# Nanobody design against coenzyme PQQ synthesis protein D from Paenibacillus

Target sequence: MYQINTFIKCSELYDEYVIVDTRTGEYYELNEIGNLFFREIISAKDEISAISTLQEKIEASPETLTVEYGRFIKKLVDDGIVNPNRVEANDK

Starting nanobody, numbered sequentially along the chain: QVQLVESGGGLVQPGGSLRLSCAASGSDFDDDTMGWYRQAPGEQRESVASMTYDGSTSYADSVKGRFTISRDNAKNTVALQMNSLKPEDTAVYYCHAIFEMPHMSRHYWGQGTQVTVSS

Predicted starting complex, target first:
């Protein structure tokens, strides 16, 4: 489970899914699958629940979804778009 | 985290030349397009030139034949050679990069470098 940082704005203009870092003007354009991933990052209770929901919407193996979803999350965390709720950005 | 750092701006007389450079750092890339935008005071930011990783280029009509974009993929740099500069080319020039991965593309901007063409 993750939260979006306060300086991040999300938009669904012009049939595009856009996430903007308002500090820098840097942004992401997401395709349909990327938008589904992003919605689960915000709403899912845990990774298992997220993958189960994504499998209902995406024709892919759970193994493929797990890898792609994990890479997607890592990029957003590394870029400071979202923060993990579980650890509050602390190391274990 | 990706950072773009521009250099090479300055003051030049009409007809002169400048070479801008932009270095990208700090990321894994599967595919990218790098290029340059510019913004004069009171104007919208406009595309000047871009180059894909495989070398395909695009130029604004106003700069064709005068500006040349090039890149060094080993150094993750892009350069803009600007010849026959005109006062209308006066603007802040921004490096721009688009990095692609499955299901998303990320757009990055540099902080800008000033180019002033004045007699």
């Amino acid at each position: 489970m993750y939260q979006i940082n306060t300086f991040i704005k999300c938009s669904e203009l012009y049939d595009e899914y856009v996430i903007v870092d308002t500090r820098t003007g840097e942004y992401y354009e997401l395709n349909e699958i990327g938008n589904l991933f992003f919605r689960e990052i915000i709403s899912a209770k845990d990774e298992i629940s997220a993958i189960s929901t994504l499998q209902e919407k995406i024709e892919a193996s759970p193994e493929t979804l797990t890898v792609e979803y994990g890479r997607f999350i890592k990029k957003l965390v590394d870029d400071g778009i979202v923060n993990p709720n579980r650890v509050e950005a602390n190391d274990k | 985290q990706v950072q773009l750092v521009e250099s090479g701006g300055g003051l030049v007389q009409p007809g002169g030349s400048l070479r801008l450079s932009c270095a990208a750092s700090g990321s894994d890339f599967d595919d990218d397009t790098m290029g340059w935008y510019r913004q004069a005071p009171g104007e919208q930011r406009e595309s000047v030139a871009s180059m894909t990783y495989d070398g395909s280029t695009s130029y604004a009509d106003s700069v064709k034949g005068r500006f040349t974009i090039s890149r060094d993929n080993a150094k993750n740099t892009v350069a803009l050679q600007m010849n026959s500069l005109k006062p209308e080319d006066t603007a802040v020039y921004y490096c721009h990069a688009i990095f692609e991965m499955p299901h998303m593309s990320r757009h990055y901007w540099g902080q800008g470098t000033q180019v002033t063409v004045s007699s």

All structures and outcomes here come from computer prediction, and nothing was measured in a lab.

## 1. His103Lys and Ser105Tyr

With His103Lys and Ser105Tyr in the nanobody's CDR3 loop, the candidate is predicted to bind far more weakly than the starting design, which remains the current lead. His103 hydrogen-bonds to the target's Asn31 and Glu68 and rests against its Ile33 and Phe37. The backbones of positions 103 and 105 also pair with target strand residues Asn31 and Glu29. The candidate cannot be placed reliably on the target, and either swap could be responsible.

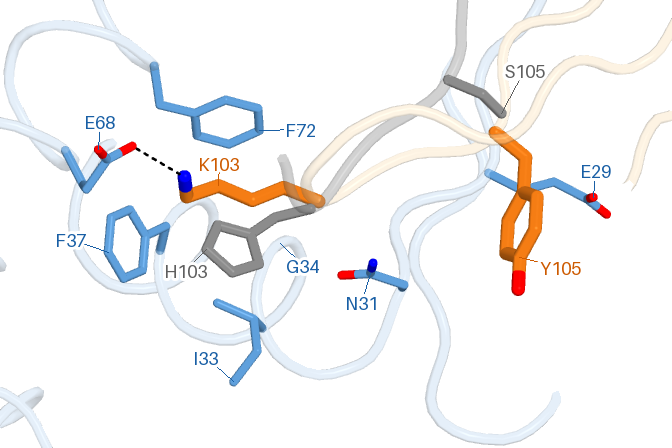
His103Lys and Ser105Tyr near target Glu29, Asn31, Phe37 and Glu68, with old side chains gray, new ones orange and target residues blue. These views use one predicted model apiece and draw its polar contacts as dashes; only those that persist from model to model count as bonds in the text.

## 2. Met101Trp and Ser105Glu

Swapping in Met101Trp and Ser105Glu, both in CDR3, leaves predicted binding essentially unchanged. Tryptophan leans on the target's Lys75 as methionine did. Glu105 keeps the backbone bond to target Glu29 despite bringing like charges together, which suggests that the backbone does the work here. Neither swap is kept.

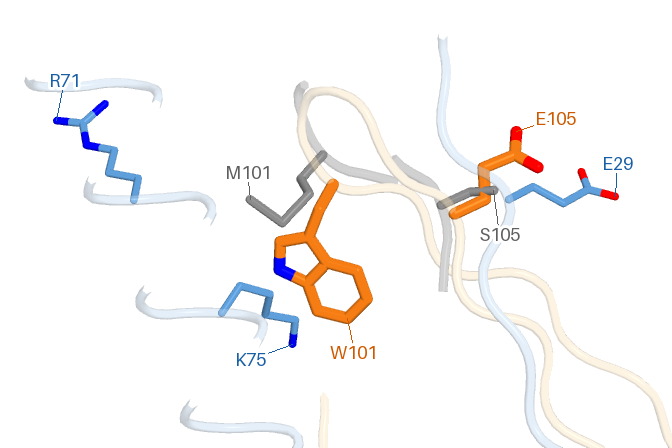
Met101Trp and Ser105Glu with target Glu29, Arg71 and Lys75.

## 3. Ser27Asp and Ser105Thr

Ser27Asp in CDR1, paired with Ser105Thr, comes out level with the current lead. Ser27 has no lasting contact with the target, and aspartate only grazes target Lys75. Threonine preserves the backbone bond to target Glu29 and adds nothing. The current lead stands.

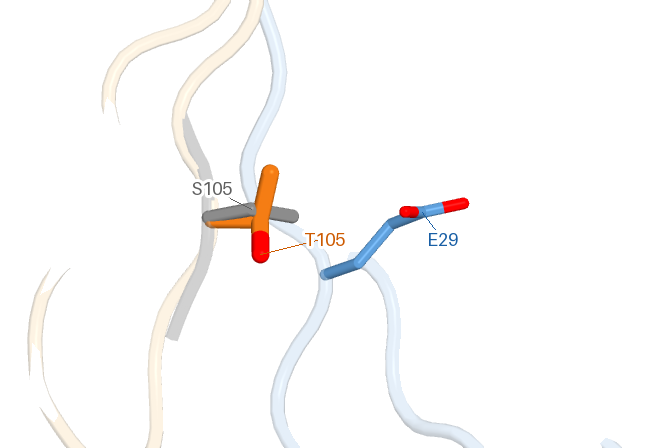
Ser105Thr beside target Glu29.

## 4. Pro102Ala and His103Leu

The CDR3 swaps Pro102Ala and His103Leu come out behind in the prediction and are dropped. Pro102 only brushes target Arg71, though its ring may stiffen the loop. Leucine has neither histidine's flat ring nor its ability to hydrogen-bond to target Asn31 and Glu68. No dependable binding geometry emerges, so the two effects cannot be separated.

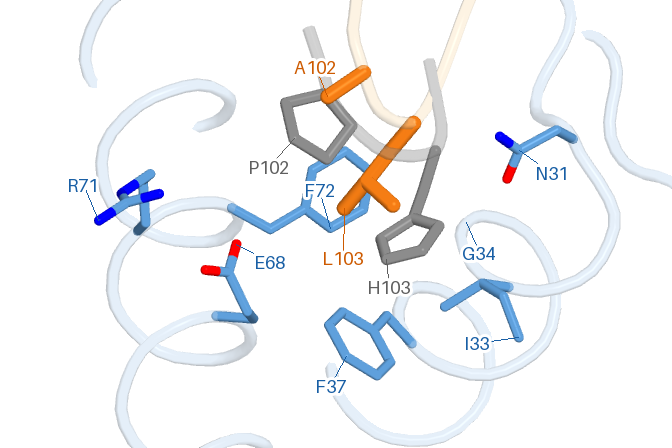
Pro102Ala and His103Leu with target Asn31, Ile33, Phe37, Glu68 and Arg71.

## 5. His107Thr and Tyr108Ala

His107Thr and Tyr108Ala, at the end of CDR3, make no real difference to predicted binding. Thr107 loses histidine's side-chain hydrogen bonds to target Tyr27 and Glu29 but still pairs with Tyr27's backbone and touches that residue. Ala108 scarcely reaches target Glu26, which tyrosine lay against. New contacts from nanobody Phe29 to target Lys75 and from Met104 to target Leu76 may compensate. Neither swap is adopted.

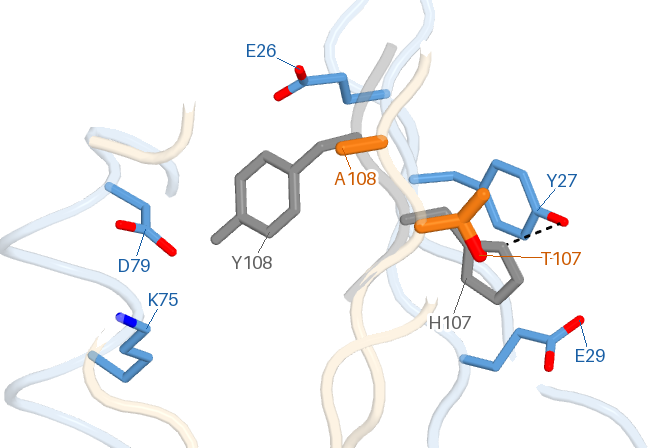
His107Thr and Tyr108Ala with target Glu26, Tyr27 and Glu29.

## 6. Pro102Ile and Ser105His

A candidate carrying Pro102Ile and Ser105His falls far behind in the prediction and is discarded. Its position is too uncertain to tell what becomes of the backbone bond to target Glu29. As in candidate 1, position 105 receives a ring, which might crowd the paired strands, but losing the proline could also matter.

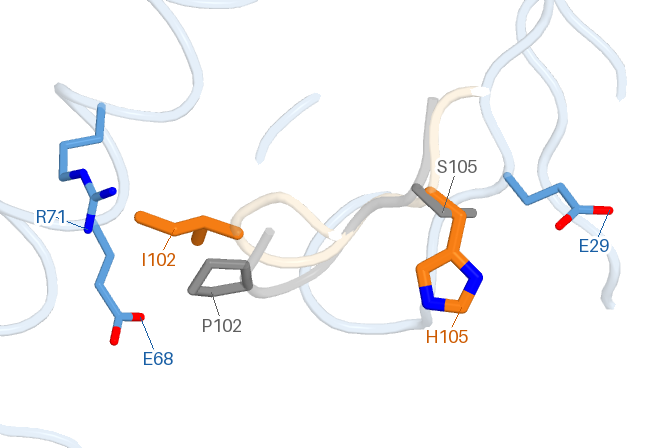
Pro102Ile and Ser105His with target Glu29, Glu68 and Arg71.

## 7. Asp30Phe and His107Leu

Predicted binding holds steady with Asp30Phe in CDR1 and His107Leu. Nanobody position 30 makes no persistent contact in either form. Leu107 keeps the backbone bond to target Tyr27 and lies against Tyr27 and Glu29, so histidine's side-chain hydrogen bonds again look dispensable. The current lead is unchanged.

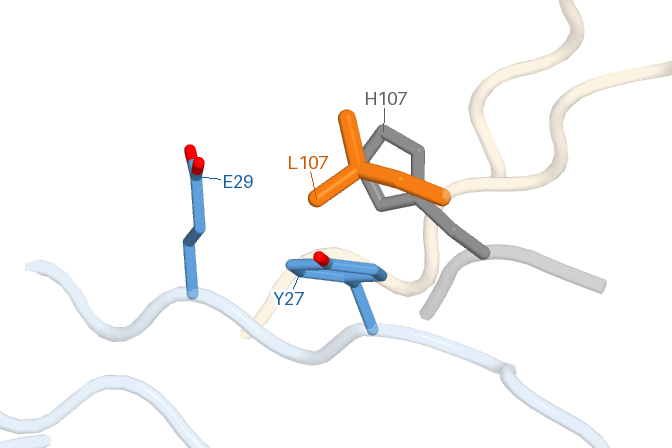
His107Leu beside target Tyr27 and Glu29.

## 8. His103Thr

On its own, His103Thr is predicted to bind much more weakly, and it is rejected. The model no longer settles on a placement, and this time a single swap is responsible. Threonine is probably too short to reach the helical target residues Ile33, Phe37 and Glu68 as histidine does, which marks position 103 as a likely anchor.

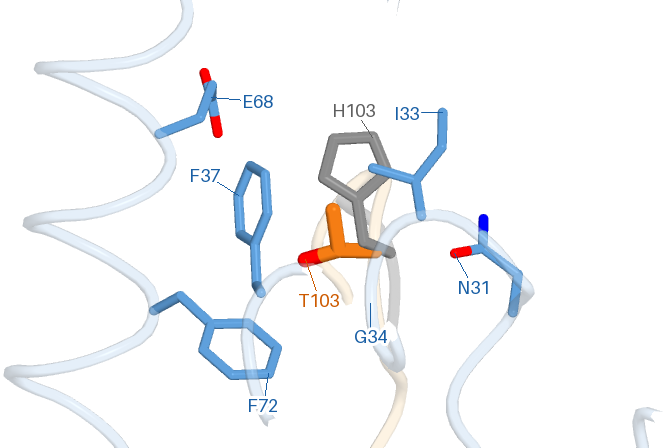
His103Thr with target Asn31, Ile33, Phe37 and Glu68.

## 9. His103Tyr and Arg106Leu

Together, the CDR3 swaps His103Tyr and Arg106Leu tie with the current lead in the prediction. Tyr103 loses histidine's side-chain hydrogen bonds but keeps the backbone bond to target Asn31 and spreads across Ile33, Phe37, Glu68 and Phe72. Leu106 gives up arginine's salt bridges to target Glu26 and Asp79, settling against Tyr28 and Lys75, while nanobody Tyr108 gains a hydrogen bond to Asp79. Gains and losses may cancel, and the pair is not kept.

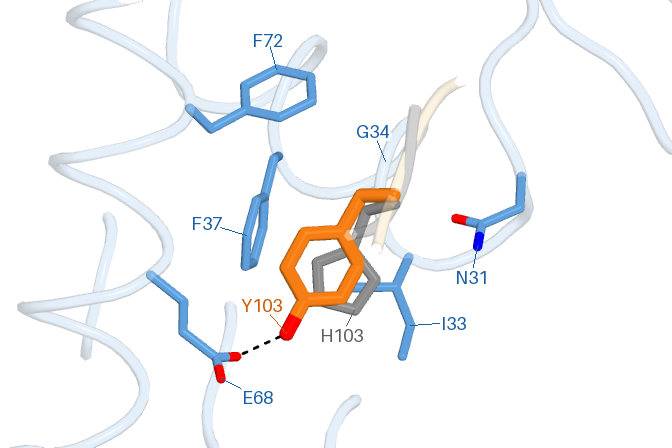
His103Tyr with target Asn31, Ile33, Phe37, Glu68 and Phe72.

## 10. Ser27Arg and Ser105Tyr

Combining Ser27Arg with Ser105Tyr gives far weaker predicted binding and no trustworthy placement, so both are dropped. Nanobody Ser27 has no stable contact to lose, whereas Ser105 pairs with target Glu29. Every candidate with a ring at 105 has now fallen far behind, which casts suspicion on the ring, although each also carried another swap.

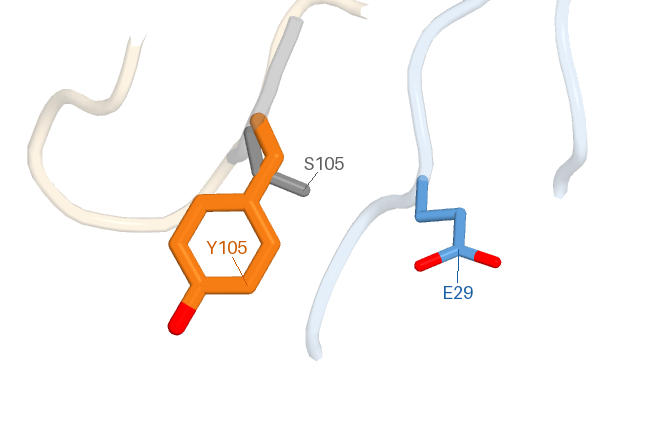
Ser105Tyr beside target Glu29.

## 11. His107Arg

The single swap His107Arg comes out behind in the prediction and is set aside. Arginine might seem a natural partner for target Glu29, yet it only skims Glu26, and the backbone bond to target Tyr27 disappears. Threonine and leucine both kept that bond without evident cost, so disrupted strand pairing is the likely explanation.

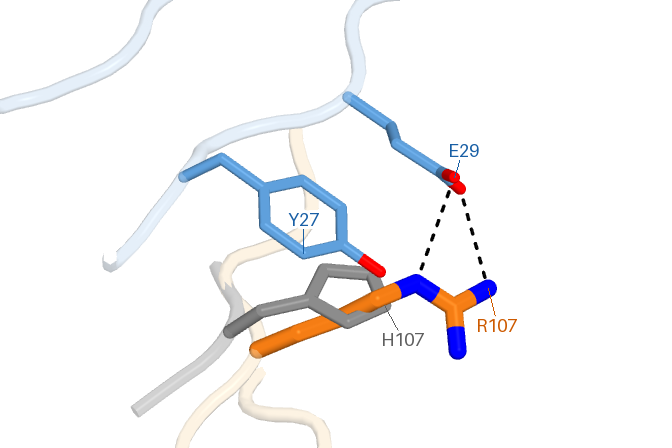
His107Arg beside target Tyr27 and Glu29.

## 12. His103Tyr and Ser105Leu

With His103Tyr and Ser105Leu, the candidate is predicted to bind more tightly and becomes the current lead. Tyr103 retains the backbone bond to target Asn31, covers Ile33, Phe37 and Phe72, and now hydrogen-bonds to Glu68 as well as touching it. A large ring with a polar tip plausibly suits this greasy patch bordered by an acid. Leu105 simply maintains the backbone bond to target Glu29. The contacts point to tyrosine, but neither swap is tested alone.

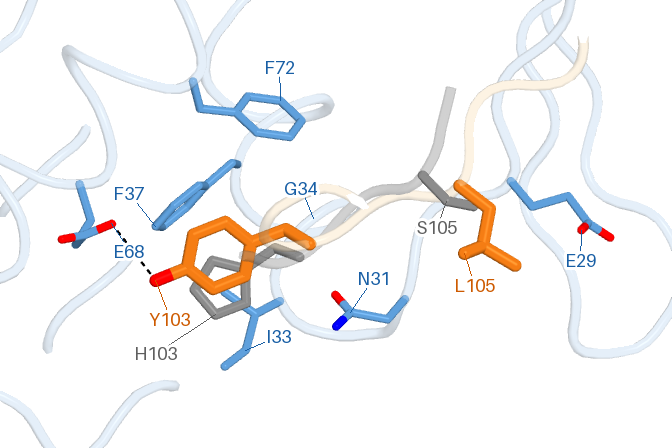
His103Tyr and Ser105Leu with target Glu29, Asn31, Ile33, Phe37, Glu68 and Phe72.

## 13. Met104Leu

Met104Leu, in CDR3, comes out far behind the current lead in the prediction, and methionine stays. Met104 nestles against the target's Tyr28 and Phe72, where strand meets helix. With leucine, the complex has no reliable arrangement. Both side chains are hydrophobic, so shape probably matters: slender, flexible methionine may fit where a branched chain cannot.

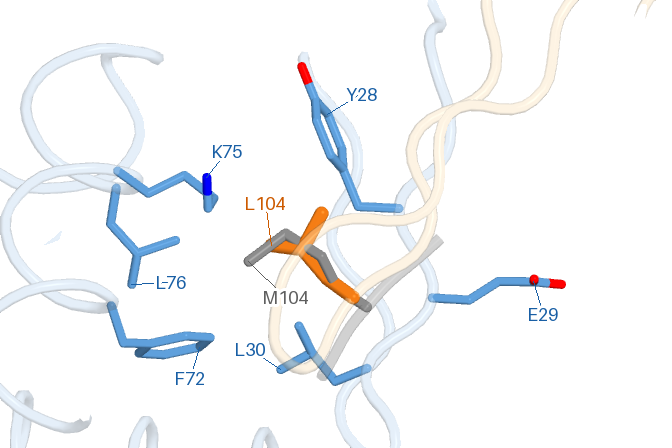
Met104Leu with target Tyr28, Leu30, Phe72, Lys75 and Leu76.

## 14. Arg106Ile

Arg106Ile alone moves ahead in the prediction and is carried forward. Arginine formed salt bridges with target Glu26 and Asp79 and hydrogen-bonded to Tyr28. Isoleucine trades these for nonpolar contact with Tyr28 and Lys75, while nanobody Tyr103 gains contact with target Asn31 and Met104 loses its contact with Tyr28. Exposed salt bridges often contribute little because water competes for the charges. Isoleucine's preference for strand conformations may also help, and could explain why leucine brought no gain in candidate 9.

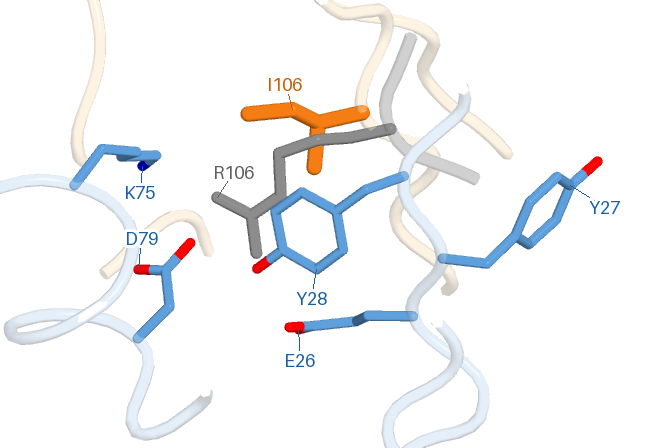
Arg106Ile with target Glu26, Tyr28, Lys75 and Asp79.

## 15. Thr33Ile

The CDR1 swap Thr33Ile has no appreciable effect on predicted binding and is not retained. Neither side chain engages the target consistently, so the added hydrophobic surface apparently has nothing to meet.

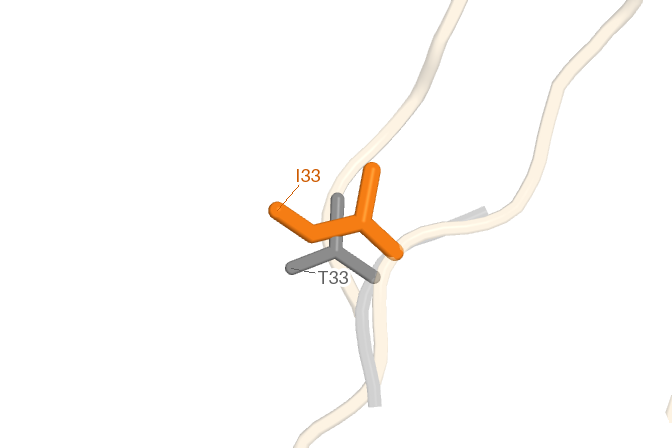
Thr33Ile in the nanobody, with no target residue near enough to draw.

## 16. Asp31Phe and Leu105Thr

Asp31Phe in CDR1, together with Leu105Thr, yields tighter predicted binding, and both join the current lead. Nanobody position 31 has no steady contact before or after, and Thr105 makes the same backbone bond to target Glu29 as leucine. Elsewhere, nanobody Phe29 meets target Lys75 and Met101 meets target Arg71. A small shift in the loops is possible, but the swapped residues' own contacts do not explain the gain.

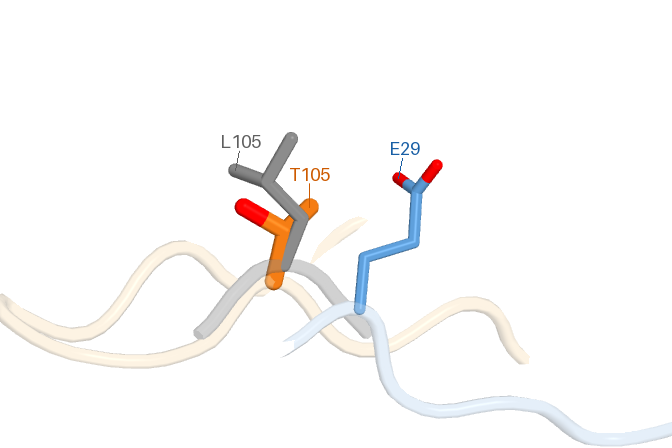
Leu105Thr beside target Glu29.

## 17. Pro102Ser and Ile106Tyr

Introducing Pro102Ser and Ile106Tyr puts the candidate far behind in the prediction, and neither is kept. In the current lead, Pro102's backbone hydrogen-bonds to target Asn31, and Ile106 sits against target Tyr28 and Lys75. The candidate cannot be positioned with any certainty. Tyrosine may be too broad for that space, or serine may loosen the loop.

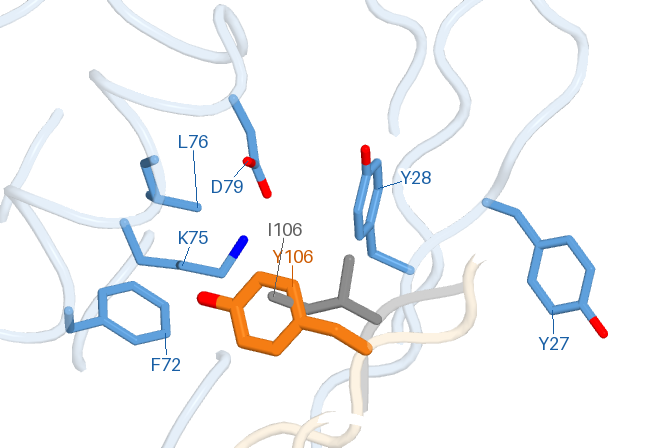
Ile106Tyr with target Tyr28, Lys75 and Asp79.

## 18. Phe99Lys and Pro102Lys

The CDR3 pair Phe99Lys and Pro102Lys is predicted to bind more tightly and takes over as the current lead. Lys102 keeps the backbone bond to target Asn31 and adds a salt bridge to Glu68, while Lys99 gives up phenylalanine's contact with target Lys75. Nanobody Met104 regains target Tyr28 but leaves Leu76, and the contacts Phe29 and Met101 gained in candidate 16 disappear. The salt bridge is a plausible source of the gain, though the swaps are not separated. Proline is evidently not required at 102.

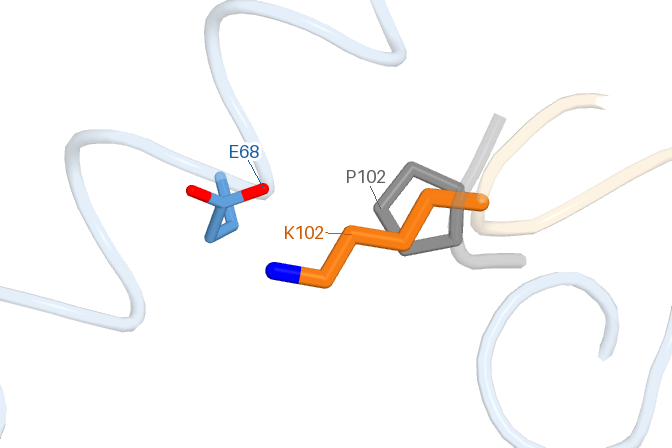
Pro102Lys beside target Glu68.

## The final design

Candidate 18 is the best overall and is predicted to bind far more tightly than the start, with a confidently modelled interface. It carries Asp31Phe, Phe99Lys, Pro102Lys, His103Tyr, Ser105Thr and Arg106Ile.

Final sequence: QVQLVESGGGLVQPGGSLRLSCAASGSDFDFDTMGWYRQAPGEQRESVASMTYDGSTSYADSVKGRFTISRDNAKNTVALQMNSLKPEDTAVYYCHAIKEMKYMTIHYWGQGTQVTVSS

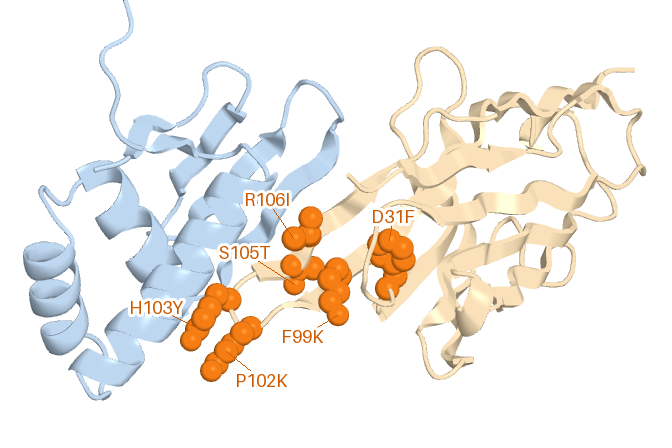
The whole final complex, with the target pale blue, the nanobody pale orange and side chains that differ from the start shown as orange spheres.

## What this target wants from a binder

The predictions favor a CDR3 that lies along the target's strand, with the backbones of nanobody positions 103, 105 and 107 bonded to target Asn31, Glu29 and Tyr27. Framework Trp109 extends this contact to target Gly25 and Tyr27.

Among side chains, 103 and 104 appear to carry the interface. Position 103 favors a ring that can hydrogen-bond, with tyrosine covering target Ile33, Phe37 and Phe72 and reaching Glu68. Position 104 favors methionine, tucked against target Tyr28, Leu30, Phe72 and Lys75. At 106, isoleucine against target Tyr28 does better than arginine and its salt bridges. Lysine at 102, facing target Glu68, is promising, although it is tested only in a pair.

Other positions are more forgiving. Position 105 accepts serine, threonine, leucine or glutamate, and 107 accepts histidine, threonine or leucine, all with the backbone pairing intact. The CDR1 swaps make little direct contact.

The predictions argue most clearly against threonine at 103, leucine at 104 and arginine at 107. Paired swaps also counsel caution with lysine or leucine at 103, rings at 105, tyrosine at 106, and alanine, isoleucine or serine at 102.